Scientist: The target is a DUF4911 domain-containing protein from Negativicutes, and the binder is an antibody Fv with a heavy chain (HC) and a light chain (LC), each numbered sequentially from its first residue.
Target sequence: MNEIIKLKISPKNINFFNRIMEGYEYLGVVTTLDKNAGILIISTTKDFYEDVLGIVENMPIPVIRIKSS
Starting design: VH: QVQLVQSGAEVKKPGSSVKVSCKASGGTSRSLIISWVRQAPGQGLEWMGRIIPVVDLTNYAQKFQGRVTITADKSTSTAYMELSSLRSEDTAVYYCARITYDLDSNSFINYMNVWGQGTAVTVSS VL: DIQMTQSPSSLSASVGDRVTITCRASQSINKALSWYQQKPGKAPKLLIYAASNLQSGVPSRFSGSGSGTDFTLTITSLQPEDFATYYCQQSLGKTYTFGQGTKVEIK

Backbone model:
Amino acid sequence: MNEIIKLKISPKNINFFNRIMEGYEYLGVVTTLDKNAGILIISTTKDFYEDVLGIVENMPIPVIRIKSS
Amino acid sequence: QVQLVQSGAEVKKPGSSVKVSCKASGGTSRSLIISWVRQAPGQGLEWMGRIIPVVDLTNYAQKFQGRVTITADKSTSTAYMELSSLRSEDTAVYYCARITYDLDSNSFINYMNVWGQGTAVTVSS
Amino acid sequence: DIQMTQSPSSLSASVGDRVTITCRASQSINKALSWYQQKPGKAPKLLIYAASNLQSGVPSRFSGSGSGTDFTLTITSLQPEDFATYYCQQSLGKTYTFGQGTKVEIK
Repeated sequence: MNEIIKLKISPKNINFFNRIMEGYEYLGVVTTLDKNAGILIISTTKDFYEDVLGIVENMPIPVIRIKSS
Repeated sequence: QVQLVQSGAEVKKPGSSVKVSCKASGGTSRSLIISWVRQAPGQGLEWMGRIIPVVDLTNYAQKFQGRVTITADKSTSTAYMELSSLRSEDTAVYYCARITYDLDSNSFINYMNVWGQGTAVTVSS
Repeated sequence: DIQMTQSPSSLSASVGDRVTITCRASQSINKALSWYQQKPGKAPKLLIYAASNLQSGVPSRFSGSGSGTDFTLTITSLQPEDFATYYCQQSLGKTYTFGQGTKVEIK
């Protein structure tokens, strides 16, 4: 079962974001939906959904959460 | 439902340290993001810090930076708060609370919906 | 840290009264504000999250409003069991802050 977190970041920060999330690959997998707009998703589980939200909120770059509907 | 059970009351001397435990039980295998909040007698609530145990990520209120250490043991679902260099003004009830994120939101809205029973810590000479 | 200022510090009211408590943030926190009720000798209880969302099991006489810097908790018909201290709390950033509290006394 996949839970989806949709995010917007500055395109210049995508590589940095991906490298950080690679260190947490057991919590979720990042997919870039629109490289130019900086739109990403994280696919995670119910068990880790809130942990991933907390991690992303604490990143040293601006991250905007977008509703996943 | 998740329940939080804290360790018992403590009496400490000035200059010492106290370590309070908060054990989570019940509910599903959900995230255990724990916040610590204290309340001195007759005073308001004071947020101290929080931990995301899965990655050992902590944030501390500026007032407690350097004196508080929040840790967790994932294998026992237990969080700990240690306060060092105790003074009489650290006499308070210490609460743990689970942080819950709003799962249907376009922001990082969160709140503390489950609280431990509190641990009274008295610092006296 | 973001400062939260509650008003009033205390109030007395009669059963059935409409009670309003305000909370002001030192900078915009959008809707990242919660309200808690605490009775003597008890842990705080969540009433409202995201400024206006009523927590499950909380009576509908409680409501919250506001966004940005100015927030309000309203009790539309005060009941004897509403004697308590009320706290607002911001959760926008990496650190959280409570207001100083508002003690509600029933006449």
Every structure and every verdict on binding here is a computed prediction of interface quality, and no experiment stands behind any of it. First variant: HC N106D + LC L92Y, in CDR-H3 and CDR-L3. How does it do?

Colleague: The pair is predicted to be helpful. HC Asn106 packs against the target's Lys67; HC Asp106 makes only light contact with the target's Arg65, Ile66 and Lys67. LC Leu92 has no lasting contact, while LC Tyr92 grazes the target's Glu57. A negative charge beside Arg65 and Lys67 probably suits that corner, but the two replacements come together, so neither earns the credit alone. Both are carried forward.

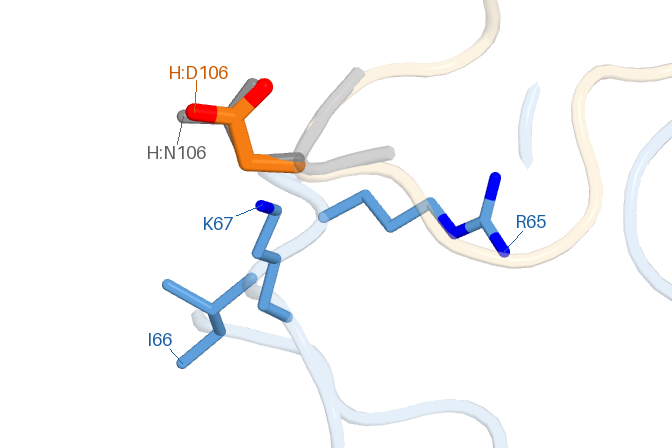
HC N106D, with the old side chain in gray, the new one in orange and the target's Arg65, Ile66 and Lys67 in blue. Only one of the repeated predictions is pictured each time, with dashes for its possible hydrogen bonds; the description keeps to bonds found in a majority of the models.

Scientist: Next, HC S31P + HC R50L, in CDR-H1 and CDR-H2.

Colleague: This one is predicted to be very harmful, and the model no longer settles on a reliable binding arrangement. In the best design so far, HC Ser31 hydrogen-bonds to the target's Asp51, and HC Arg50 to the target's Asn58. Proline and leucine have nonpolar side chains, which likely can't replace those polar contacts. Neither replacement is kept.

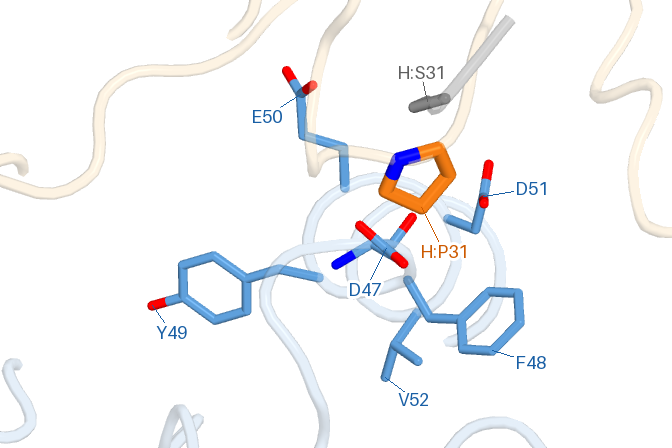
HC S31P, with the variant laid onto the earlier design's pose, near the target's Phe48, Glu50 and Asp51.

Scientist: What about two conservative swaps, HC L57I in CDR-H2 + HC D104E in CDR-H3?

Colleague: Conservative or not, they are predicted to be very harmful together. HC Leu57 packs on the target's Asn58, whereas HC Ile57 only brushes Ile55 and Asn58. HC Asp104 lies lightly against the target's Arg65, Lys67 and Ser69; the longer HC Glu104 no longer reaches Ser69. Charge and greasiness are both preserved, so the contacts account for only part of so large a drop. The best design so far stands.

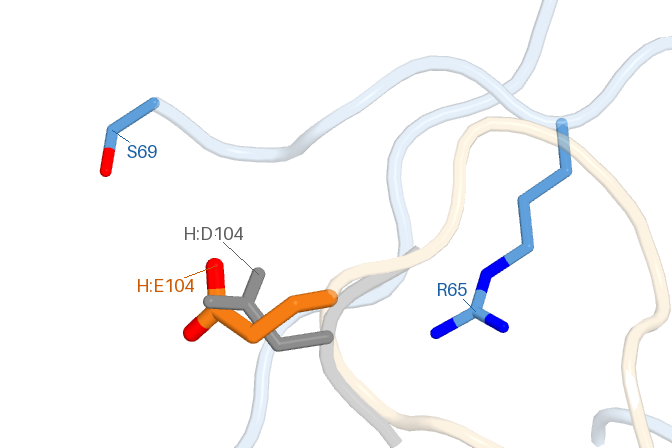
HC D104E, shown with the target's Arg65 and Ser69.

Scientist: Then HC Y101Q + HC D106P, both in CDR-H3.

Colleague: Very harmful, by the prediction, with no dependable pose left. HC Tyr101 does a lot in the best design so far: its backbone hydrogen-bonds to the target's Glu50, its ring packs on Glu50, Leu53 and Gly54, and it also hydrogen-bonds to Glu57. Glutamine is polar but has no aromatic ring, so losing that packing is a likely cause. Losing the negative charge at 106 may add to it, and the pair can't be separated. Both are dropped.

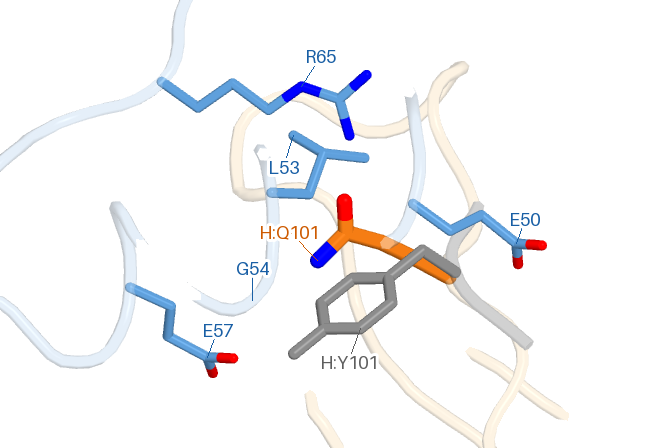
HC Y101Q, with the variant laid onto the earlier design's pose, near the target's Glu50, Leu53, Gly54 and Glu57.

Scientist: Now a single replacement, LC Y92F in CDR-L3.

Colleague: It is predicted to be harmless, with no real change either way. Tyrosine and phenylalanine both just graze the target's Glu57. They differ by one hydroxyl, which apparently contributes little here. LC Tyr92 stays in the best design so far.

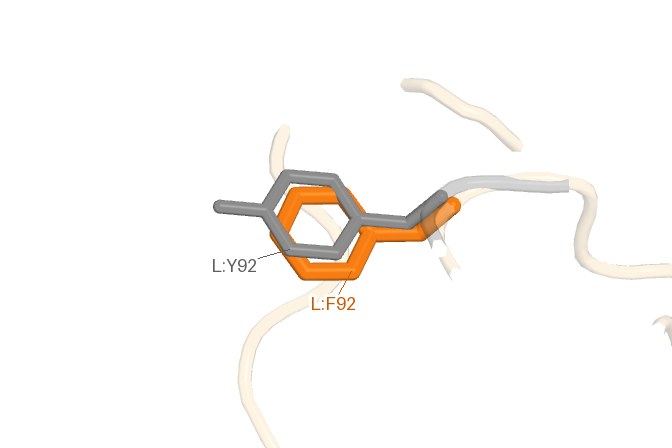
LC Y92F, where no target residue is close enough to be drawn.

Scientist: And HC R98H, at the start of CDR-H3?

Colleague: Also harmless, according to the prediction, which is less expected from the contacts. HC Arg98 forms a salt bridge with the target's Glu50. HC His98 touches Glu50 only lightly, and HC Ile33 loses its packing on the same residue. Since the outcome hardly moves, that salt bridge is probably not essential in this design. HC Arg98 is retained.

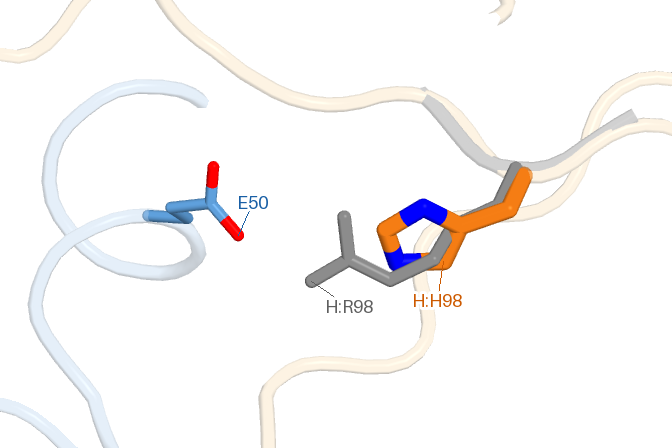
HC R98H, shown with the target's Glu50.

Scientist: Next is a triple: HC D104R + HC S105T + LC Y96M.

Colleague: The triple is predicted to be very harmful, and the binding pose becomes unreliable. HC Asp104 sits lightly against the target's Arg65, Lys67 and Ser69, and HC Ser105 makes a backbone hydrogen bond to Arg65. LC Tyr96 has no steady contact to lose. Putting arginine at 104 sets positive charge against positive charge, which is the likeliest problem, though three replacements at once leave that unproven. None is kept.

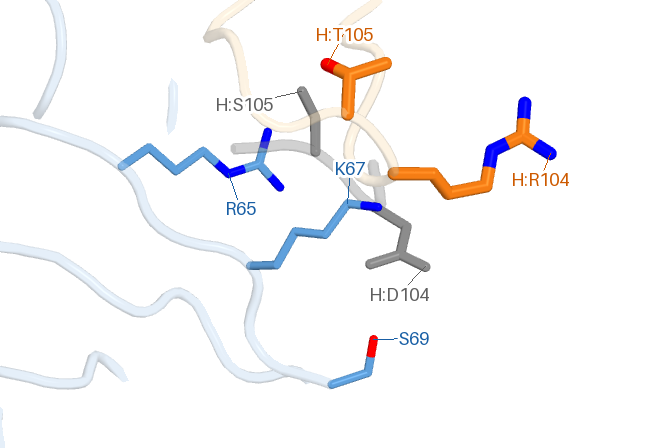
HC D104R and HC S105T, with the variant laid onto the earlier design's pose, near the target's Arg65, Lys67 and Ser69.

Scientist: HC V54M in CDR-H2 + HC D106S in CDR-H3?

Colleague: Predicted to be very harmful, even though the contacts look respectable. HC Val54 packs on the target's Leu27, Phe48 and Asp51; HC Met54 keeps all three and adds Tyr26. HC Ser106 packs on Lys67, where HC Asp106 made only light contact. Serine does remove a negative charge near Arg65 and Lys67, which may hurt, but the contacts don't explain a loss this large. The best design so far is unchanged.

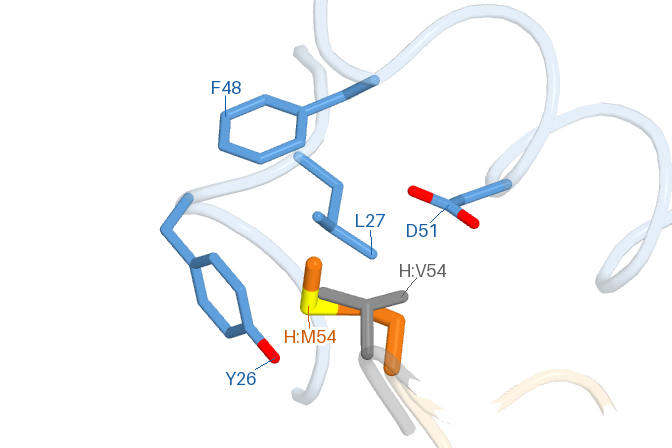
HC V54M, shown with the target's Tyr26, Leu27, Phe48 and Asp51.

Scientist: Now HC T100R alone, in CDR-H3.

Colleague: This is predicted to be helpful, and as a single replacement it owns the result. HC Thr100 only skims the target's Glu50. HC Arg100 packs on Glu50 and forms a salt bridge with it, a natural match of opposite charges. There is a trade: HC Arg98 gives up its own salt bridge to Glu50, and HC Ile33 its packing there. HC Arg100 is carried forward.

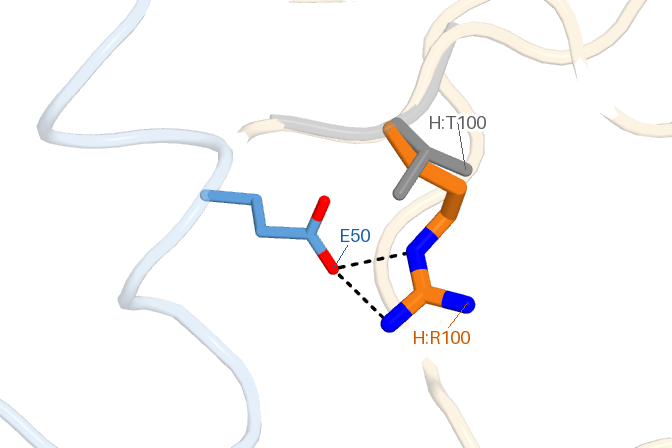
HC T100R, shown with the target's Glu50.

Scientist: Three more in CDR-H3: HC D102P + HC D104S + HC F108Y.

Colleague: Together they are predicted to be very harmful, with no trustworthy pose. HC Asp102 makes a backbone hydrogen bond to the target's Arg65, and HC Asp104 lies near Arg65, Lys67 and Ser69. HC Phe108 packs on Leu53, Val56, Glu57, Val63 and Arg65. Two negative charges vanish from beside a basic patch, which plausibly weakens the match, but no replacement can be blamed separately. All three are dropped.

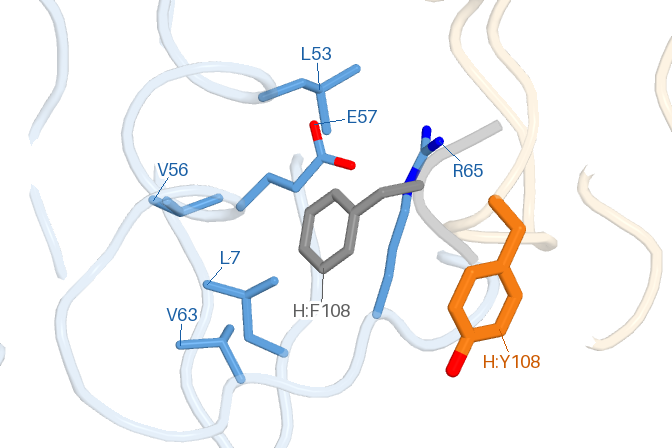
HC F108Y, with the variant laid onto the earlier design's pose, near the target's Leu53, Val56, Glu57, Val63 and Arg65.

Scientist: HC S31T + HC S105R + LC Y96H?

Colleague: Harmful, the prediction says, though less drastically than the triple before it. HC Thr31 loses the hydrogen bond that HC Ser31 makes to the target's Asp51. HC Arg105 loses the backbone hydrogen bond to Arg65 and merely brushes Arg65 and Ile66. LC His96 drops a light touch on Glu57, while HC Ile33 regains packing on Glu50. Arginine facing arginine is a likely part of the trouble. The best design so far remains.

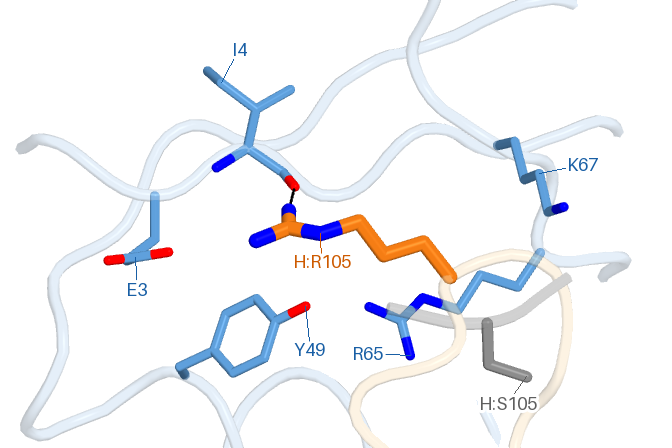
HC S105R, shown with the target's Tyr49, Arg65 and Lys67 among its neighbors.

Scientist: Then LC G93S, in CDR-L3.

Colleague: Harmless, as predicted. LC Gly93 grazes the target's Glu57 and LC Ser93 has no steady contact. Around it, HC Arg50 exchanges a hydrogen bond to Asn58 for a salt bridge with Glu57, HC Asn59 gains a hydrogen bond to Asn58, and LC Lys94 loses one to the backbone of Met59. These gains and losses perhaps offset each other. Glycine stays.

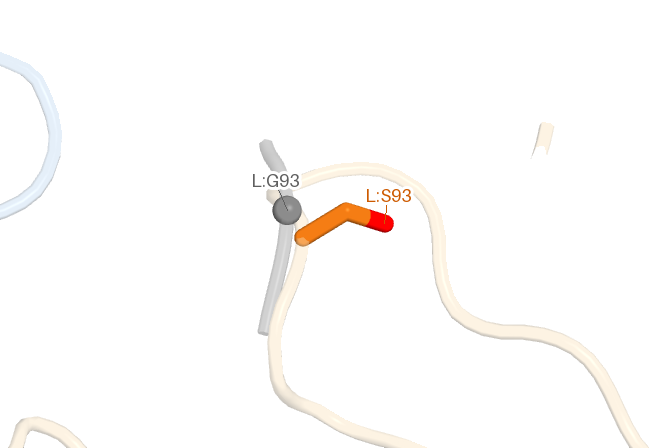
LC G93S, where no target residue is close enough to be drawn.

Scientist: What does HC L57V + HC D104G + LC Y96G do?

Colleague: It is predicted to be very harmful. HC Val57 still packs on the target's Asn58. HC Gly104 stays near Arg65 and Lys67 but no longer touches Ser69, and LC Gly96 loses its light contact with Glu57. Elsewhere, HC Ile52 stops packing on Asp51 and HC Tyr101 on Gly54, despite new contacts from HC Ile33 to Glu50 and HC Arg50 to Glu57. Losing the negative charge at 104 is a reasonable suspect, not a proven one. Nothing is carried forward.

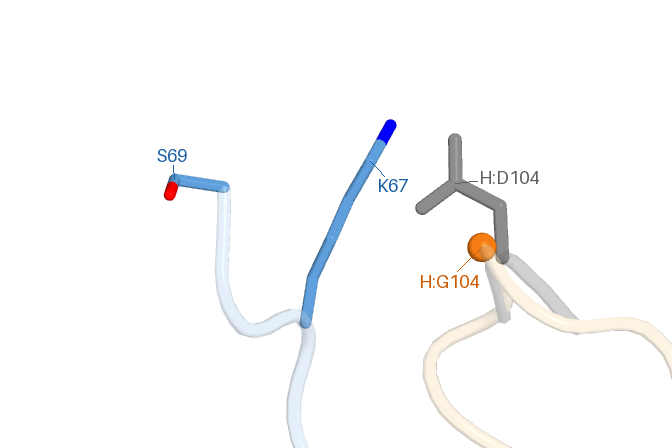
HC D104G, shown with the target's Lys67 and Ser69.

Scientist: HC S31Y + HC I33H + HC S107K?

Colleague: Very harmful by prediction, and the antibody sits differently on the target. HC Tyr31 keeps the hydrogen bond to the target's Asp51 and adds packing on Asp51, Gly54 and Ile55. HC His33 trades light contact with Glu50 and Asp51 for light contact with Asn58. HC Lys107 loses the backbone hydrogen bond that HC Ser107 makes to Arg65, and its positive charge is probably unwelcome there. More contact at 31 doesn't rescue the variant, so the best design so far holds.

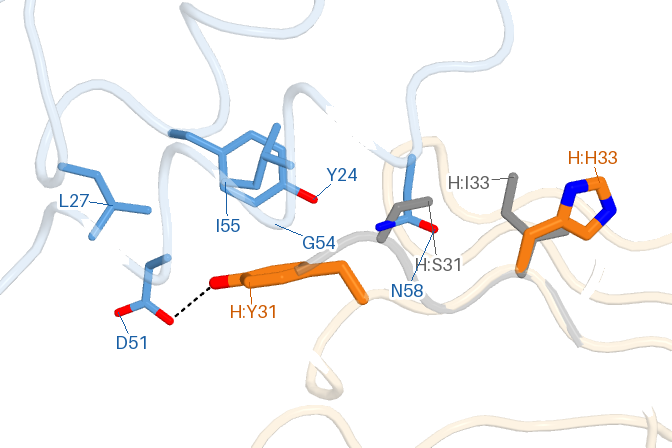
HC S31Y and HC I33H, with the old binder laid onto the new pose, near the target's Asp51, Gly54, Ile55 and Asn58.

Scientist: Another triple: HC R30T + HC Y101E + HC D106S.

Colleague: Predicted to be very harmful, with the pose lost. HC Arg30 packs on the target's Asp47, HC Asp106 on Lys67, and HC Tyr101 holds its contacts with Glu50, Leu53, Gly54 and Glu57. Glutamate at 101 removes the ring and brings negative charge toward Glu50 and Glu57, a likely clash of charges. The other two replacements may contribute. None is kept.

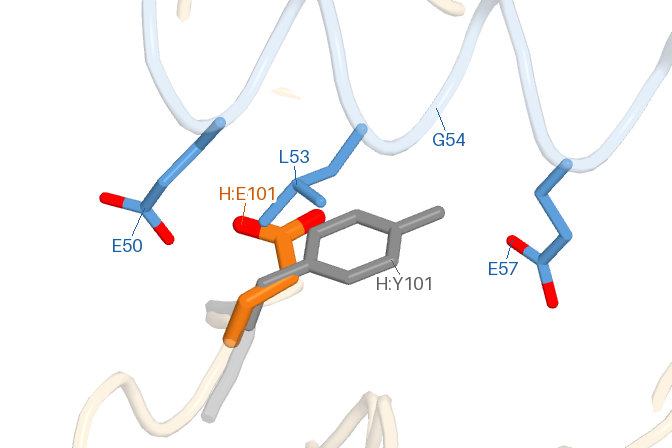
HC Y101E, with the variant laid onto the earlier design's pose, near the target's Glu50, Leu53, Gly54 and Glu57.

Scientist: HC R30K in CDR-H1 + LC K94L in CDR-L3?

Colleague: That pair is predicted to be harmless. HC Lys30 packs on the target's Asp47 just as arginine does, with the same charge. LC Lys94 packs on Asn58 and hydrogen-bonds to the backbone of Met59; LC Leu94 gives up that bond and packs on Glu57 and Asn58. HC Arg50 again moves from Asn58 to a salt bridge with Glu57, and HC Asn59 bonds to Asn58. The pair isn't adopted.

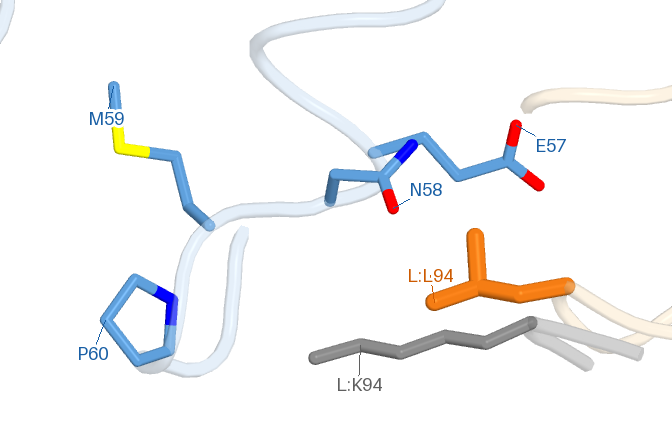
LC K94L, shown with the target's Glu57, Asn58, Met59 and Pro60.

Scientist: And the same pair with one addition: HC R30K + LC K94L + LC T95S?

Colleague: Now the variant is predicted to be helpful. The listed contacts match those of the pair: HC Lys30 on Asp47, LC Leu94 on Glu57 and Asn58, and the same shifts at HC Arg50 and HC Asn59. LC T95S is the only difference, yet neither threonine nor serine holds a steady contact with the target. The contacts therefore don't explain the gain, and LC T95S wasn't tried alone. All three are carried forward.

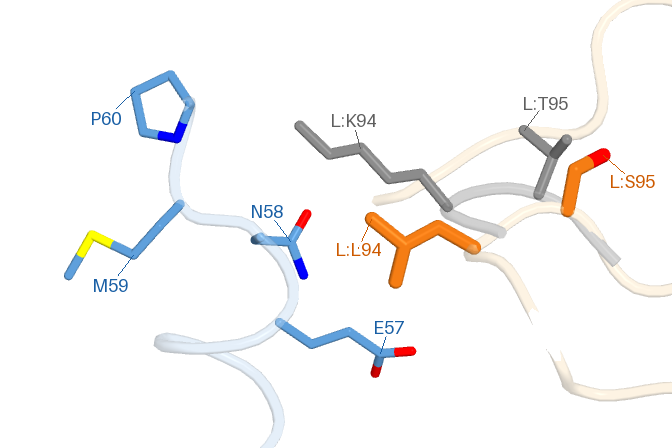
LC K94L and LC T95S, shown with the target's Glu57, Asn58, Met59 and Pro60.

Scientist: So which design is the overall best, and what does it teach about this target?

Colleague: It is this last variant, predicted to be far better than the start. It carries HC R30K, T100R and N106D, and LC L92Y, K94L and T95S.
Final design: VH: QVQLVQSGAEVKKPGSSVKVSCKASGGTSKSLIISWVRQAPGQGLEWMGRIIPVVDLTNYAQKFQGRVTITADKSTSTAYMELSSLRSEDTAVYYCARIRYDLDSDSFINYMNVWGQGTAVTVSS VL: DIQMTQSPSSLSASVGDRVTITCRASQSINKALSWYQQKPGKAPKLLIYAASNLQSGVPSRFSGSGSGTDFTLTITSLQPEDFATYYCQQSYGLSYTFGQGTKVEIK

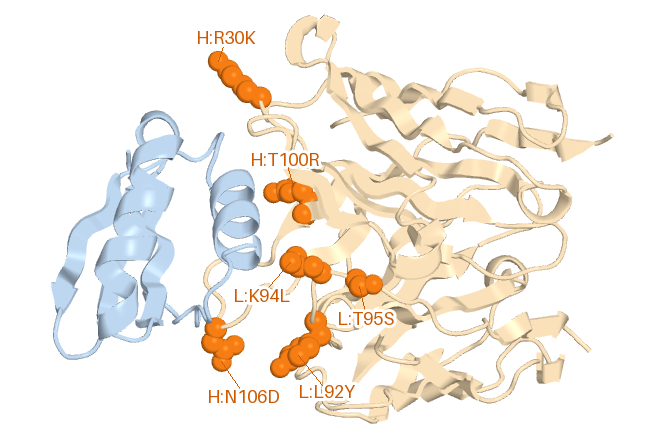
The whole final complex, with the target in pale blue, the binder in pale orange and the side chains that differ from the start as orange spheres.

Scientist: Which positions carry the interface, and what does each need?

Colleague: The predictions favor matching the target's two charged areas. Around its acidic Asp47, Glu50, Asp51 and Glu57, they favor a basic side chain at HC 30, 50 and 100, with the HC T100R gain the clearest evidence. HC Ser31 adds a hydrogen bond to Asp51, and threonine, tyrosine and proline there all appear in losing combinations. HC Tyr101 looks central: an aromatic ring that also hydrogen-bonds, which glutamine and glutamate don't replace.

Around the basic Arg65 and Lys67, the predictions favor aspartate at HC 104 and 106. Every replacement tried at 104, even glutamate, falls in a harmful variant, though always with company. HC Asp102, Ser105 and Ser107 offer backbone hydrogen bonds to Arg65, so added positive charge at 105 or 107 looks risky.

Between these areas, nonpolar side chains suit HC 52, 54, 55, 57 and 108, where Phe108 covers Leu53, Val56 and Val63. More contact isn't automatically better, as HC V54M and HC S31Y suggest.

The light chain seems more forgiving at 92 and 93, and leucine is acceptable at 94. LC 96 is unresolved, because its replacements always come with others. What to avoid, then, is positive charge facing Arg65 and Lys67, negative charge facing Glu50 and Glu57, and, more tentatively, proline in the contacting heavy-chain loops.